# Substitutions in a nanobody designed against a DjlA N-terminal domain protein

A phenylalanine projecting from a loop near the N terminus was the most distinctive residue of the target site, which also took in a neighbouring group of helices. The target was a bacterial co-chaperone DjlA N-terminal domain-containing protein, and the binder was a nanobody. All structures and outcomes were computed predictions, and none was tested by experiment.

Target sequence: MRIFPKFRFAEVEDLNPQNILAGLLLAVKGQATNEVELMHLSSNLAGPQSDNYMVKADDLKRLIQTSTRILDNLGLDAFVEQASDILTDRQKLASLVTIMDVCMMENSLLEGEKAIFDKVREGFGISEDELRPFEEMLILKNESSIRLNVLPSSYNRAAEGFRSLV

Starting nanobody: QVQLQESGGGLVQAGGSLRLSCAASGTSIFFKTLGWYRQAPGKEREFVATINWVGETYYADSVKGRFTISRDNAKNTVYLQMNSLKPEDTAVYYCAVRKSYDIDNVYWGQGTQVTVSS

This is the structural model for those sequences.
């Protein structure tokens, strides 16, 4: 039985690839304690930017608000099921790769976050073996020895958390 | 460890008002959905009010227009303003907190008694 009732004006927008990515990212990595932290996390939802065309902060905030309302109404399991029906195979992979990239850039993946990530991956029908080449590419992308002001350690806690994929 | 501490309950005459508070520790309420529930003697726990992280609210029909839920993220606290109290509002009031996306993992407070006398 649902402990919290659905919101009376839970805005039901048709799920689309953008609000699906937002909901998935927030389900795995949504630990923000204030709006600034939330906006930093949400910057990963924007596509390529240029000087003449940029996603505005208000658009990201609106996307997050919409995504969390849908998540609140469906719950994670139903959200993933609907997402799997809507996303193409390429979009499913891109979503998972995006979330993995965020974890590695933050150098952080908690056990509970990994469990949520695995639930999403399994709901999309994507094996750990299918993700392994992308995991290796992301480890290479985050190679610390070529980065300015990187700590003198090559250890990536998030990469270690995903090693069970190998 | 997440802990929720309710306060502000007590004895009040019918028609009076009370303000309940629930202070959270061990977690931030910023990106959380918050709620108030109540349980009268011999009855099941029932929903009273909820507020999400953007400030949208929803109320049980029995309290609509009389009760107001609010949140203060800076104080990590959720409130229930109860006006026009009736004897049937007598109950133990519990606050509840969950992540916006985690509808099954709810943290509960220990409760505060509200008694409304005629």
């Amino acid at each position: 039985m649902r402990i919290f009732p659905k919101f009376r004006f839970a805005e039901v927008e048709d799920l689309n690839p953008q609000n699906i990515l937002a909901g998935l990212l927030l389900a795995v990595k949504g630990q923000a304690t204030n709006e600034v932290e939330l906006m930093h996390l949400s910057s990963n939802l924007a596509g390529p930017q240029s000087d003449n065309y940029m996603v505005k902060a208000d658009d990201l905030k609106r996307l997050i608000q919409t995504s969390t309302r849908i998540l609140d109404n469906l719950g994670l399991d139903a959200f993933v099921e609907q997402a799997s029906d809507i996303l193409t195979d390429r979009q499913k992979l891109a979503s998972l790769v995006t979330i993995m990239d965020v974890c590695m850039m933050e150098n952080s993946l908690l056990e509970g976050e990994k469990a949520i990530f695995d639930k999403v991956r399994e709901g999309f029908g994507i094996s750990e073996d299918e993700l392994r080449p992308f995991e290796e590419m992301l480890i290479l992308k985050n190679e610390s020895s070529i980065r300015l002001n990187v700590l003198p350690s090559s250890y990536n806690r998030a990469a270690e958390g995903f090693r069970s994929l190998v | 460890q997440v802990q929720l501490q309710e306060s502000g309950g007590g004895l009040v005459q019918a028609g009076g008002s009370l303000r309940l508070s629930c202070a959270a520790s061990g977690t931030s309420i910023f990106f959380k959905t918050l709620g108030w529930y109540r349980q009268a003697p011999g009855k099941e726990r029932e929903f009273v009010a909820t507020i999400n992280w953007v400030g949208e609210t929803y109320y049980a029909d029995s309290v609509k227009g009389r009760f107001t839920i609010s949140r203060d993220n800076a104080k990590n606290t959720v409130y229930l303003q109860m006006n026009s109290l009736k004897p049937e509002d007598t109950a133990v009031y519990y606050c509840a907190v969950r992540k916006s996306y985690d509808i099954d993992n709810v943290y509960w407070g220990q409760g505060t008694q509200v008694t409304v006398s005629s």

Residues were numbered sequentially along each chain, without an antibody numbering scheme. Every substitution was made in the binder, and each variant was built on and compared with the best design so far, termed the template.

## Phenylalanine 30 to glycine and isoleucine 103 to tyrosine

Phe30, in CDR1, lay across target Ala32 to Glu35 and Leu38, while Ile103, in CDR3, rested on target Gly75. With both replaced, interaction with the target was predicted to be strongly disfavoured. The variant could not be placed reliably. Losing the broad ring was a plausible cause, although the bulkier tyrosine may have contributed.

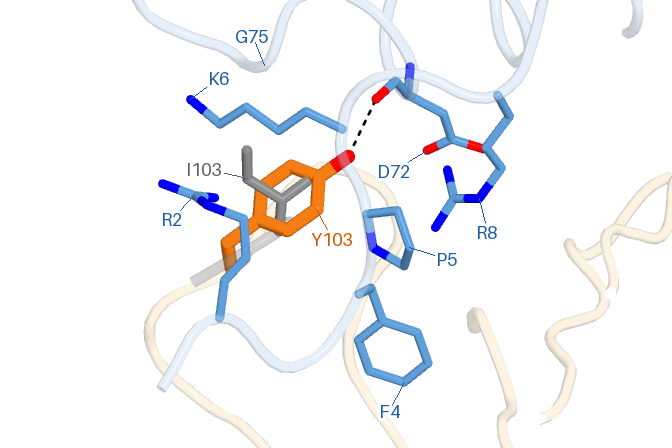
Isoleucine 103 to tyrosine near target Arg2, Phe4, Asp72 and Gly75, with the old side chain gray, the new one orange and target residues blue. Each close-up shows one of several predicted models, with close polar atoms joined by dashes; the text follows the consensus of the predictions, so the two can differ.

## Tryptophan 53 to phenylalanine

Trp53, in CDR2, packed against target Leu38, Ile64 and Thr68 and hydrogen-bonded to the last. With phenylalanine, the binder's predicted rank fell below the template's. Its orientation was uncertain, but the smaller ring would cover less surface and could not donate the hydrogen bond.

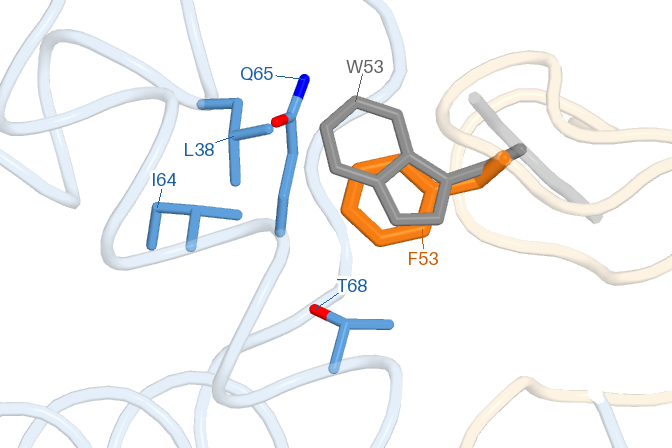
Tryptophan 53 to phenylalanine beside target Leu38, Ile64, Gln65 and Thr68.

## Tryptophan 53 to glutamine

The same tryptophan, on the same target patch, was next exchanged for glutamine. The modelled complex seemed much more loosely bound, and no dependable arrangement emerged. Glutamine can donate a hydrogen bond yet fared worse than phenylalanine, suggesting that nonpolar bulk mattered more here.

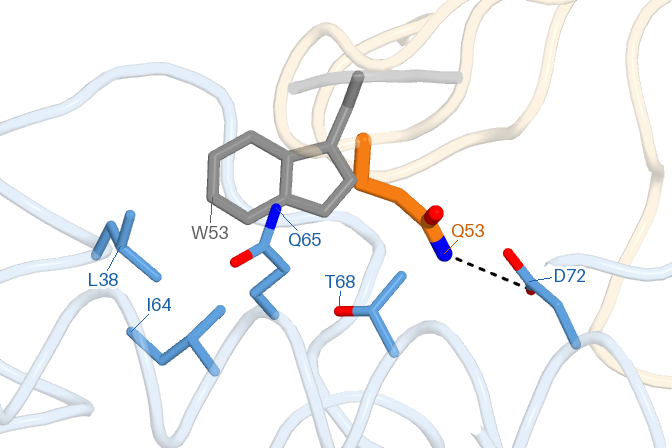
Tryptophan 53 to glutamine beside target Leu38, Ile64, Gln65 and Thr68.

## Tyrosine 58 to isoleucine

Tyr58, in CDR2, rested on target Pro5. The isoleucine variant was predicted to bind about as well as the template, which was retained. Ile58 touched target Pro5 and Phe7, and binder Ile103 traded its packing on target Gly75 for a backbone hydrogen bond with target Ile3. An aromatic ring appeared dispensable at position 58.

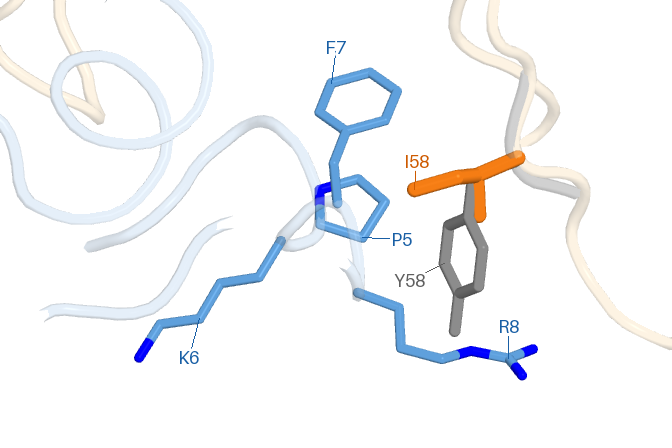
Tyrosine 58 to isoleucine beside target Pro5 and Phe7.

## Threonine 33 to histidine and serine 100 to tyrosine

Binder Thr33, in CDR1, contacted target Phe4 and Phe7, whereas Ser100, in CDR3, only grazed target Leu71 and Asp72. With both substitutions, predicted binding weakened. Either ring might have fitted poorly, but without a trustworthy model of the complex the cause remained open.

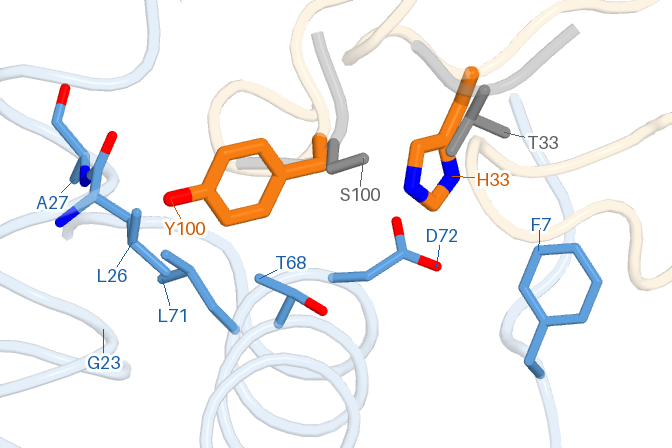
Threonine 33 to histidine and serine 100 to tyrosine, with target Phe7, Leu26, Leu71 and Asp72.

## Phenylalanine 31 to leucine and tyrosine 58 to leucine

Phe31, in CDR1, touched target Leu26, Leu38 and Thr68, and Tyr58 lay on target Pro5. Under this variant, the predicted interaction was favoured, and it became the template. Leu31 met target Gly30 and Leu38, while Leu58 covered target Pro5 and Phe7, all surfaces suited to aliphatic side chains. Ile58 had made the same contacts without benefit, which hinted at a role for Leu31, but neither leucine was tested alone.

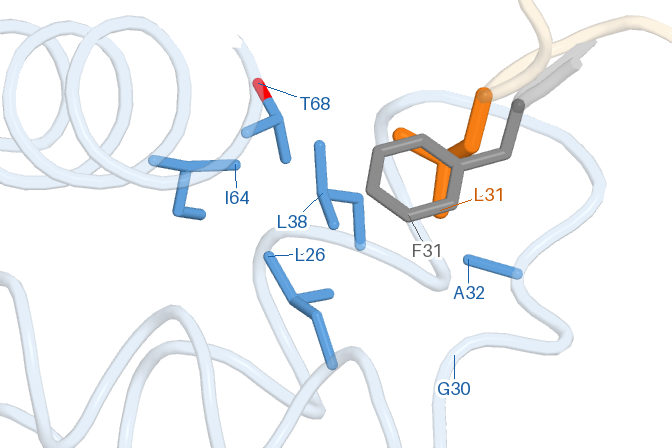
Phenylalanine 31 to leucine among target Leu26, Gly30, Leu38 and Thr68.

## Threonine 57 to tryptophan

Thr57, in CDR2, made only glancing contact with target Phe7. With tryptophan, the binder's predicted rank stayed alongside the template's, and the substitution was not kept. The indole was equally marginal to the interface, probably because this position pointed away from the target.

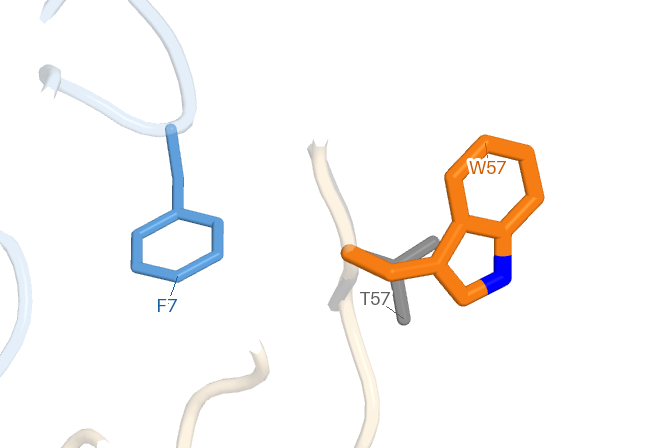
Threonine 57 to tryptophan near target Phe7.

## Tyrosine 101 to asparagine and valine 106 to aspartate

In CDR3, Tyr101 packed against target Ala27, Leu71 and Asp72 and shared a backbone hydrogen bond with target Leu76. Val106 covered target Ile3 and Phe4. The doubly substituted complex seemed far more loosely bound in the prediction, which gave no reliable orientation. Both substitutions offered small polar groups to largely nonpolar surfaces, and either could have been responsible.

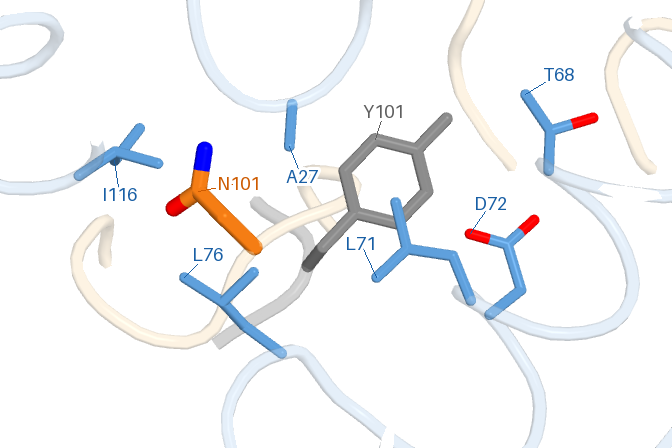
Tyrosine 101 to asparagine among target Ala27, Leu71, Asp72 and Leu76.

## Threonine 33 to arginine

In the current template, binder Thr33 touched target Phe4 and hydrogen-bonded to target Asp72. The arginine variant was predicted to bind better and was carried forward. Arg33 packed against target Phe4, Phe7 and Asp72, formed a salt bridge with the aspartate and hydrogen-bonded to the backbone of target Pro5. Its length and flexibility, which threonine and histidine lack, probably let it engage both the N-terminal loop and the acidic helix residue.

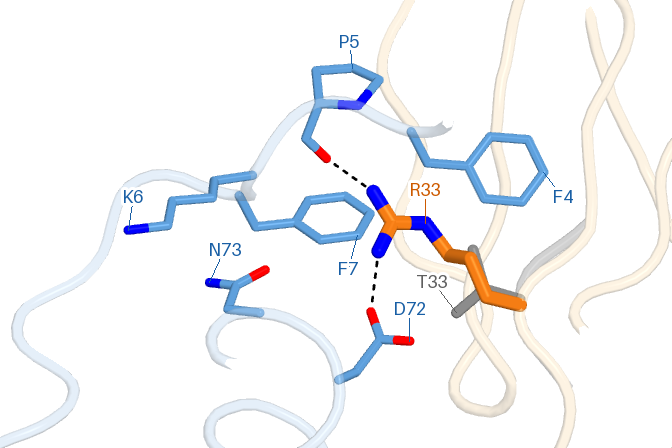
Threonine 33 to arginine among target Phe4, Pro5, Phe7 and Asp72.

## Serine 100 to phenylalanine

Ser100 now had no persistent contact with the target. With phenylalanine, predicted binding improved, and this variant became the template. The ring settled against target Leu26, Thr68, Leu71 and Asp72, apparently filling a largely nonpolar space that serine had left vacant. Binder Tyr101 also regained target Ile116, although CDR3 gave up some contact with target Met1 and Ile3. The earlier result with tyrosine could therefore have reflected its hydroxyl group or the accompanying His33.

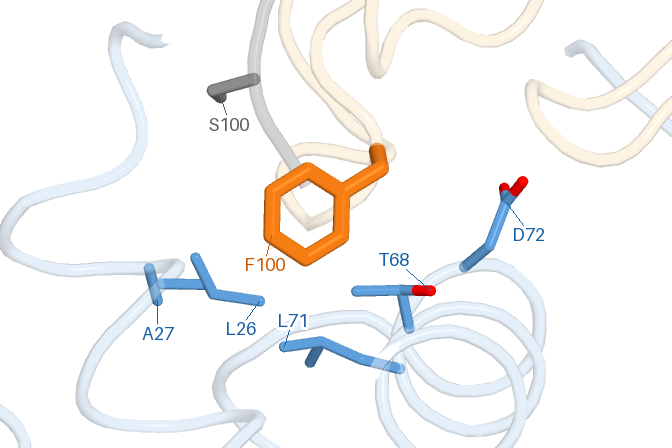
Serine 100 to phenylalanine among target Leu26, Thr68, Leu71 and Asp72, with the old binder laid onto the new pose.

## Asparagine 52 to aspartate and arginine 98 to valine

Asn52, in CDR2, touched target Phe7. Arg98, in CDR3, lay on target Phe4, near the like charge of Arg2, and held target Asp72 through a salt bridge and a hydrogen bond to its backbone. Under this variant, the predicted interaction was strongly disfavoured. Asp52 gained a salt bridge with target Arg69, but Val98 retained only Phe4, and binder Trp53 lost its packing on target Thr68. The new charge pair seemingly could not offset the loss at Asp72, though the two effects were not separable here.

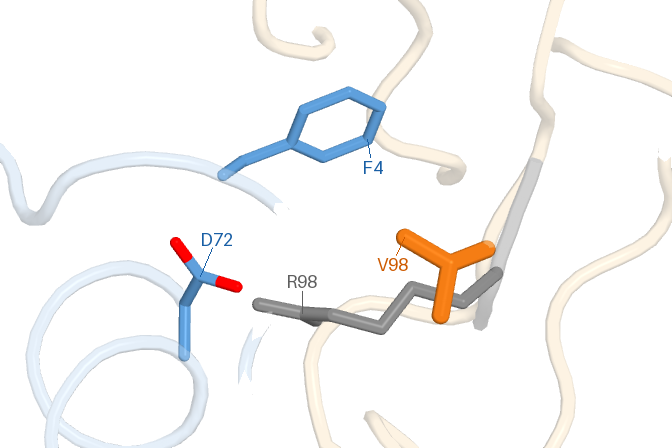
Arginine 98 to valine beside target Phe4 and Asp72.

## Phenylalanine 30 to valine

Binder Phe30 still spanned target Ala32 to Glu35 and Leu38. With valine, the binder's predicted rank dropped far below the template's. Val30 merely brushed target Thr33 and Asn34. Hydrophobicity alone thus seemed insufficient without the reach of the ring, in keeping with the earlier glycine-containing variant.

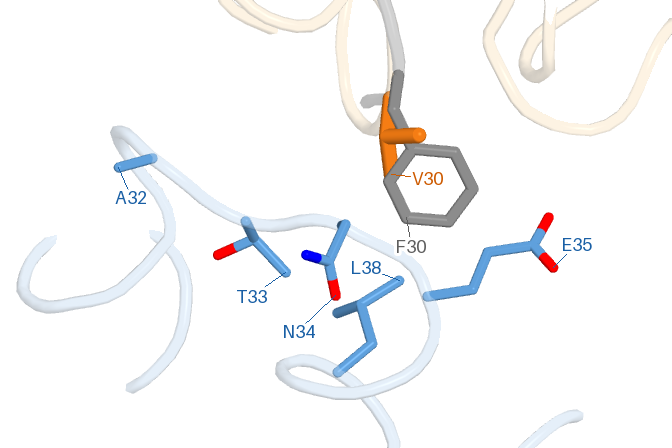
Phenylalanine 30 to valine beside target Ala32, Thr33, Asn34, Glu35 and Leu38.

## Arginine 98 to leucine

Arg98, the partner of target Phe4 and Asp72, was next replaced on its own. The modelled complex seemed much more loosely bound. Leu98 scarcely reached Phe4 and made no bond to Asp72, while binder Phe100 and Tyr101 lost target Leu26 and Ile116, respectively. As in the Val98 variant, binder Arg33 now lay close to the like-charged target Arg2. Arg98 therefore appeared to anchor CDR3 at Asp72, a benefit outweighing its own proximity to Arg2.

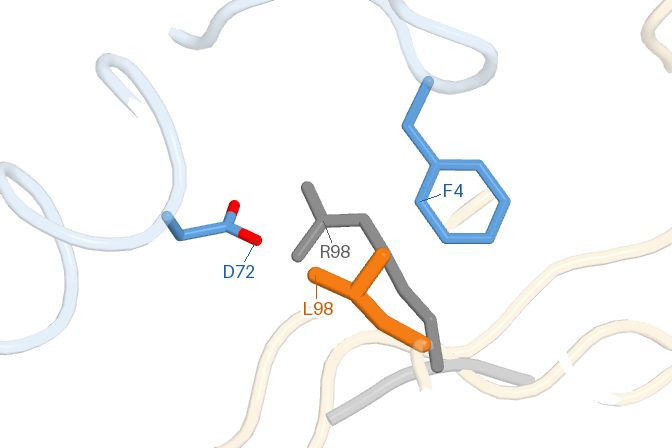
Arginine 98 to leucine beside target Phe4 and Asp72.

## Glycine 35 to proline

Binder Gly35, at the end of CDR1, only just contacted target Phe4. The proline variant was predicted to bind far worse than the template and could not be positioned with confidence. So slight a contact did not explain the result. Proline may instead have distorted the β-strand, since it restricts the backbone and lacks an amide hydrogen.

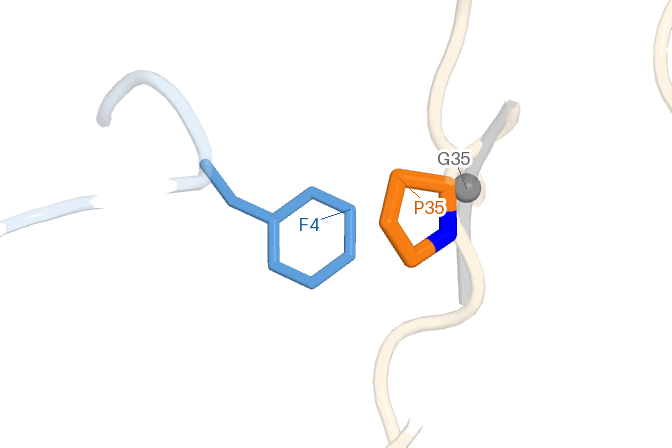
Glycine 35 to proline near target Phe4, with the variant laid onto the earlier design's pose.

## Arginine 33 to isoleucine and leucine 58 to isoleucine

Arg33 linked target Phe4, Pro5 and Phe7 with Asp72, and Leu58 covered target Pro5 and Phe7. With isoleucine at both positions, predicted binding weakened. Ile58 kept the leucine's contacts, whereas Ile33 touched Phe4 and Asp72 but lost Phe7, the salt bridge and the hydrogen bond. Since Ile58 had been neutral in the starting design, removal of the arginine was the likelier cause.

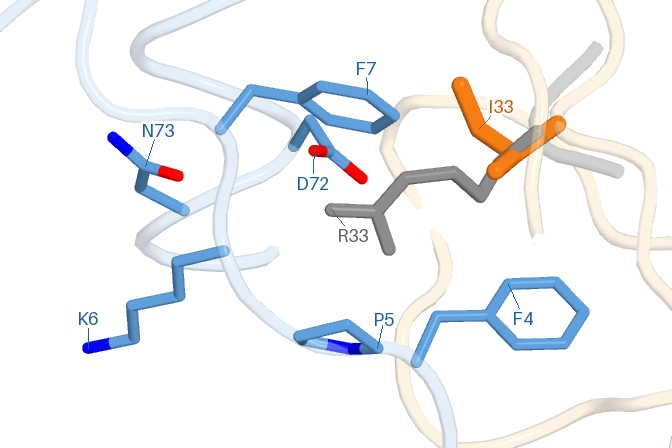
Arginine 33 to isoleucine among target Phe4, Pro5, Phe7 and Asp72.

## Tryptophan 53 to threonine and valine 106 to methionine

Trp53 now covered target Leu38, Ile64, Gln65 and Thr68, still hydrogen-bonding to the last, and Val106 touched target Ile3. Under this variant, interaction with the target was predicted to be heavily disfavoured. Met106 reached both Ile3 and Phe4, while binder Thr53 preserved the hydrogen bond but none of the packing. Although Met106 was not tested alone, the result agreed with the other substitutions at position 53 in suggesting a need for the large indole surface.

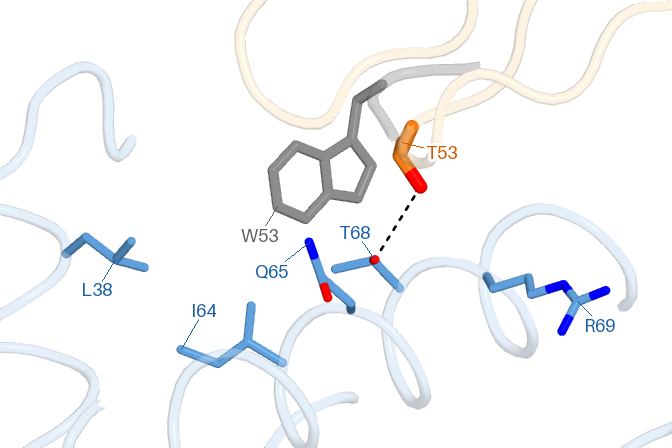
Tryptophan 53 to threonine beside target Leu38, Ile64, Gln65 and Thr68.

## Glycine 35 to methionine

Binder Gly35, at the fringe of target Phe4, was next given a long, flexible side chain. With methionine, the binder's predicted rank fell below the template's. Met35 packed on Phe4, but binder Thr50 lost target Phe4 and Pro5, and Arg33 lost its bond to the Pro5 backbone. Glycine probably left room for the target loop to seat, room that proline would also have narrowed.

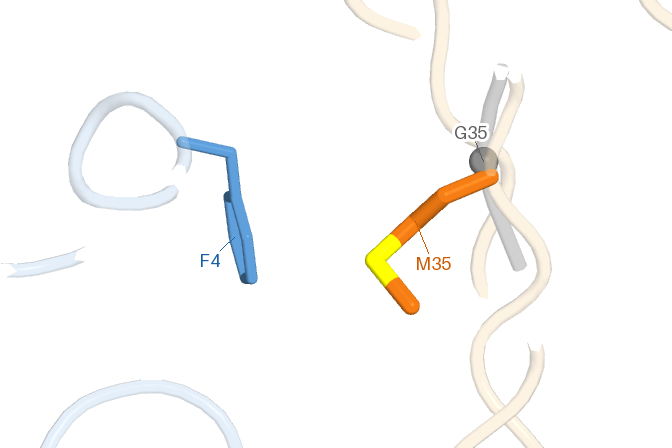
Glycine 35 to methionine beside target Phe4.

## Glutamate 56 to tyrosine

Glu56, in CDR2, packed against target Phe7 and Arg69 and formed a salt bridge with the arginine. With tyrosine, the modelled complex seemed far more loosely bound. Tyr56 kept both partners, added target Phe9 and hydrogen-bonded to Arg69, but binder Thr50, Trp53 and Val54 each shed some packing. A neutral hydrogen bond was apparently a poor replacement for the charge pair, and the ring may have displaced CDR2.

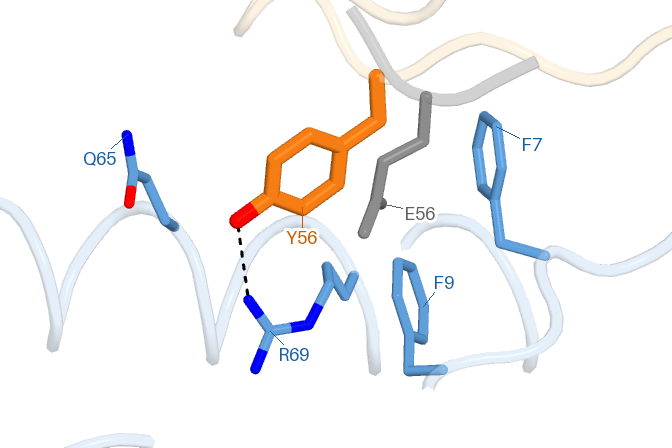
Glutamate 56 to tyrosine among target Phe7, Phe9 and Arg69.

## The resulting design and what the target favoured

The best design overall carried four substitutions: phenylalanine 31 to leucine, threonine 33 to arginine, tyrosine 58 to leucine and serine 100 to phenylalanine. It was predicted to bind far better than the starting nanobody, and its interface was modelled with confidence.

Final nanobody: QVQLQESGGGLVQAGGSLRLSCAASGTSIFLKRLGWYRQAPGKEREFVATINWVGETLYADSVKGRFTISRDNAKNTVYLQMNSLKPEDTAVYYCAVRKFYDIDNVYWGQGTQVTVSS

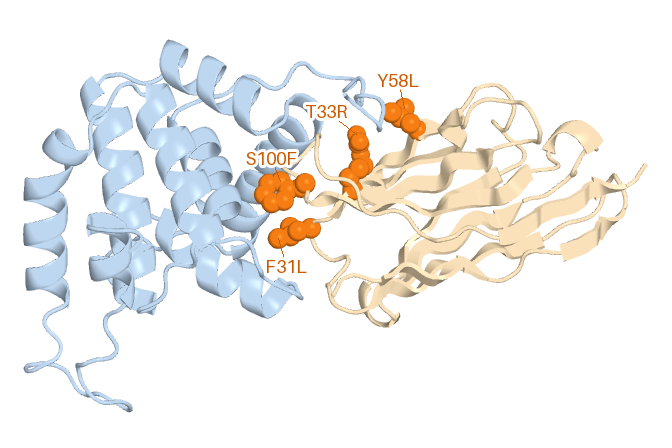
The final complex, with the target pale blue, the binder pale orange and side chains that differ from the start shown as orange spheres.

The predictions favoured large aromatic side chains against the target's helices and adjoining loop. Binder Phe30 covered target Ala32 to Leu38, Trp53 covered target Leu38, Ile64 and Thr68, and Phe100 filled the space by target Leu26 and Leu71. They also favoured complementary charges, with binder Arg33 and Arg98 facing target Asp72 and binder Glu56 facing target Arg69. Leucines at binder positions 31 and 58 were favoured as a pair. On less direct evidence, so was retaining Tyr101 near target Leu71 and a nonpolar residue at position 106 against target Ile3, while position 57 seemed indifferent to size.

The substitutions to avoid, on these predictions, were those that shrank binder Phe30 or Trp53, neutralised one of the charged positions, or crowded target Phe4 by replacing binder Gly35. New contacts did not appear to compensate when they came at the expense of these anchors.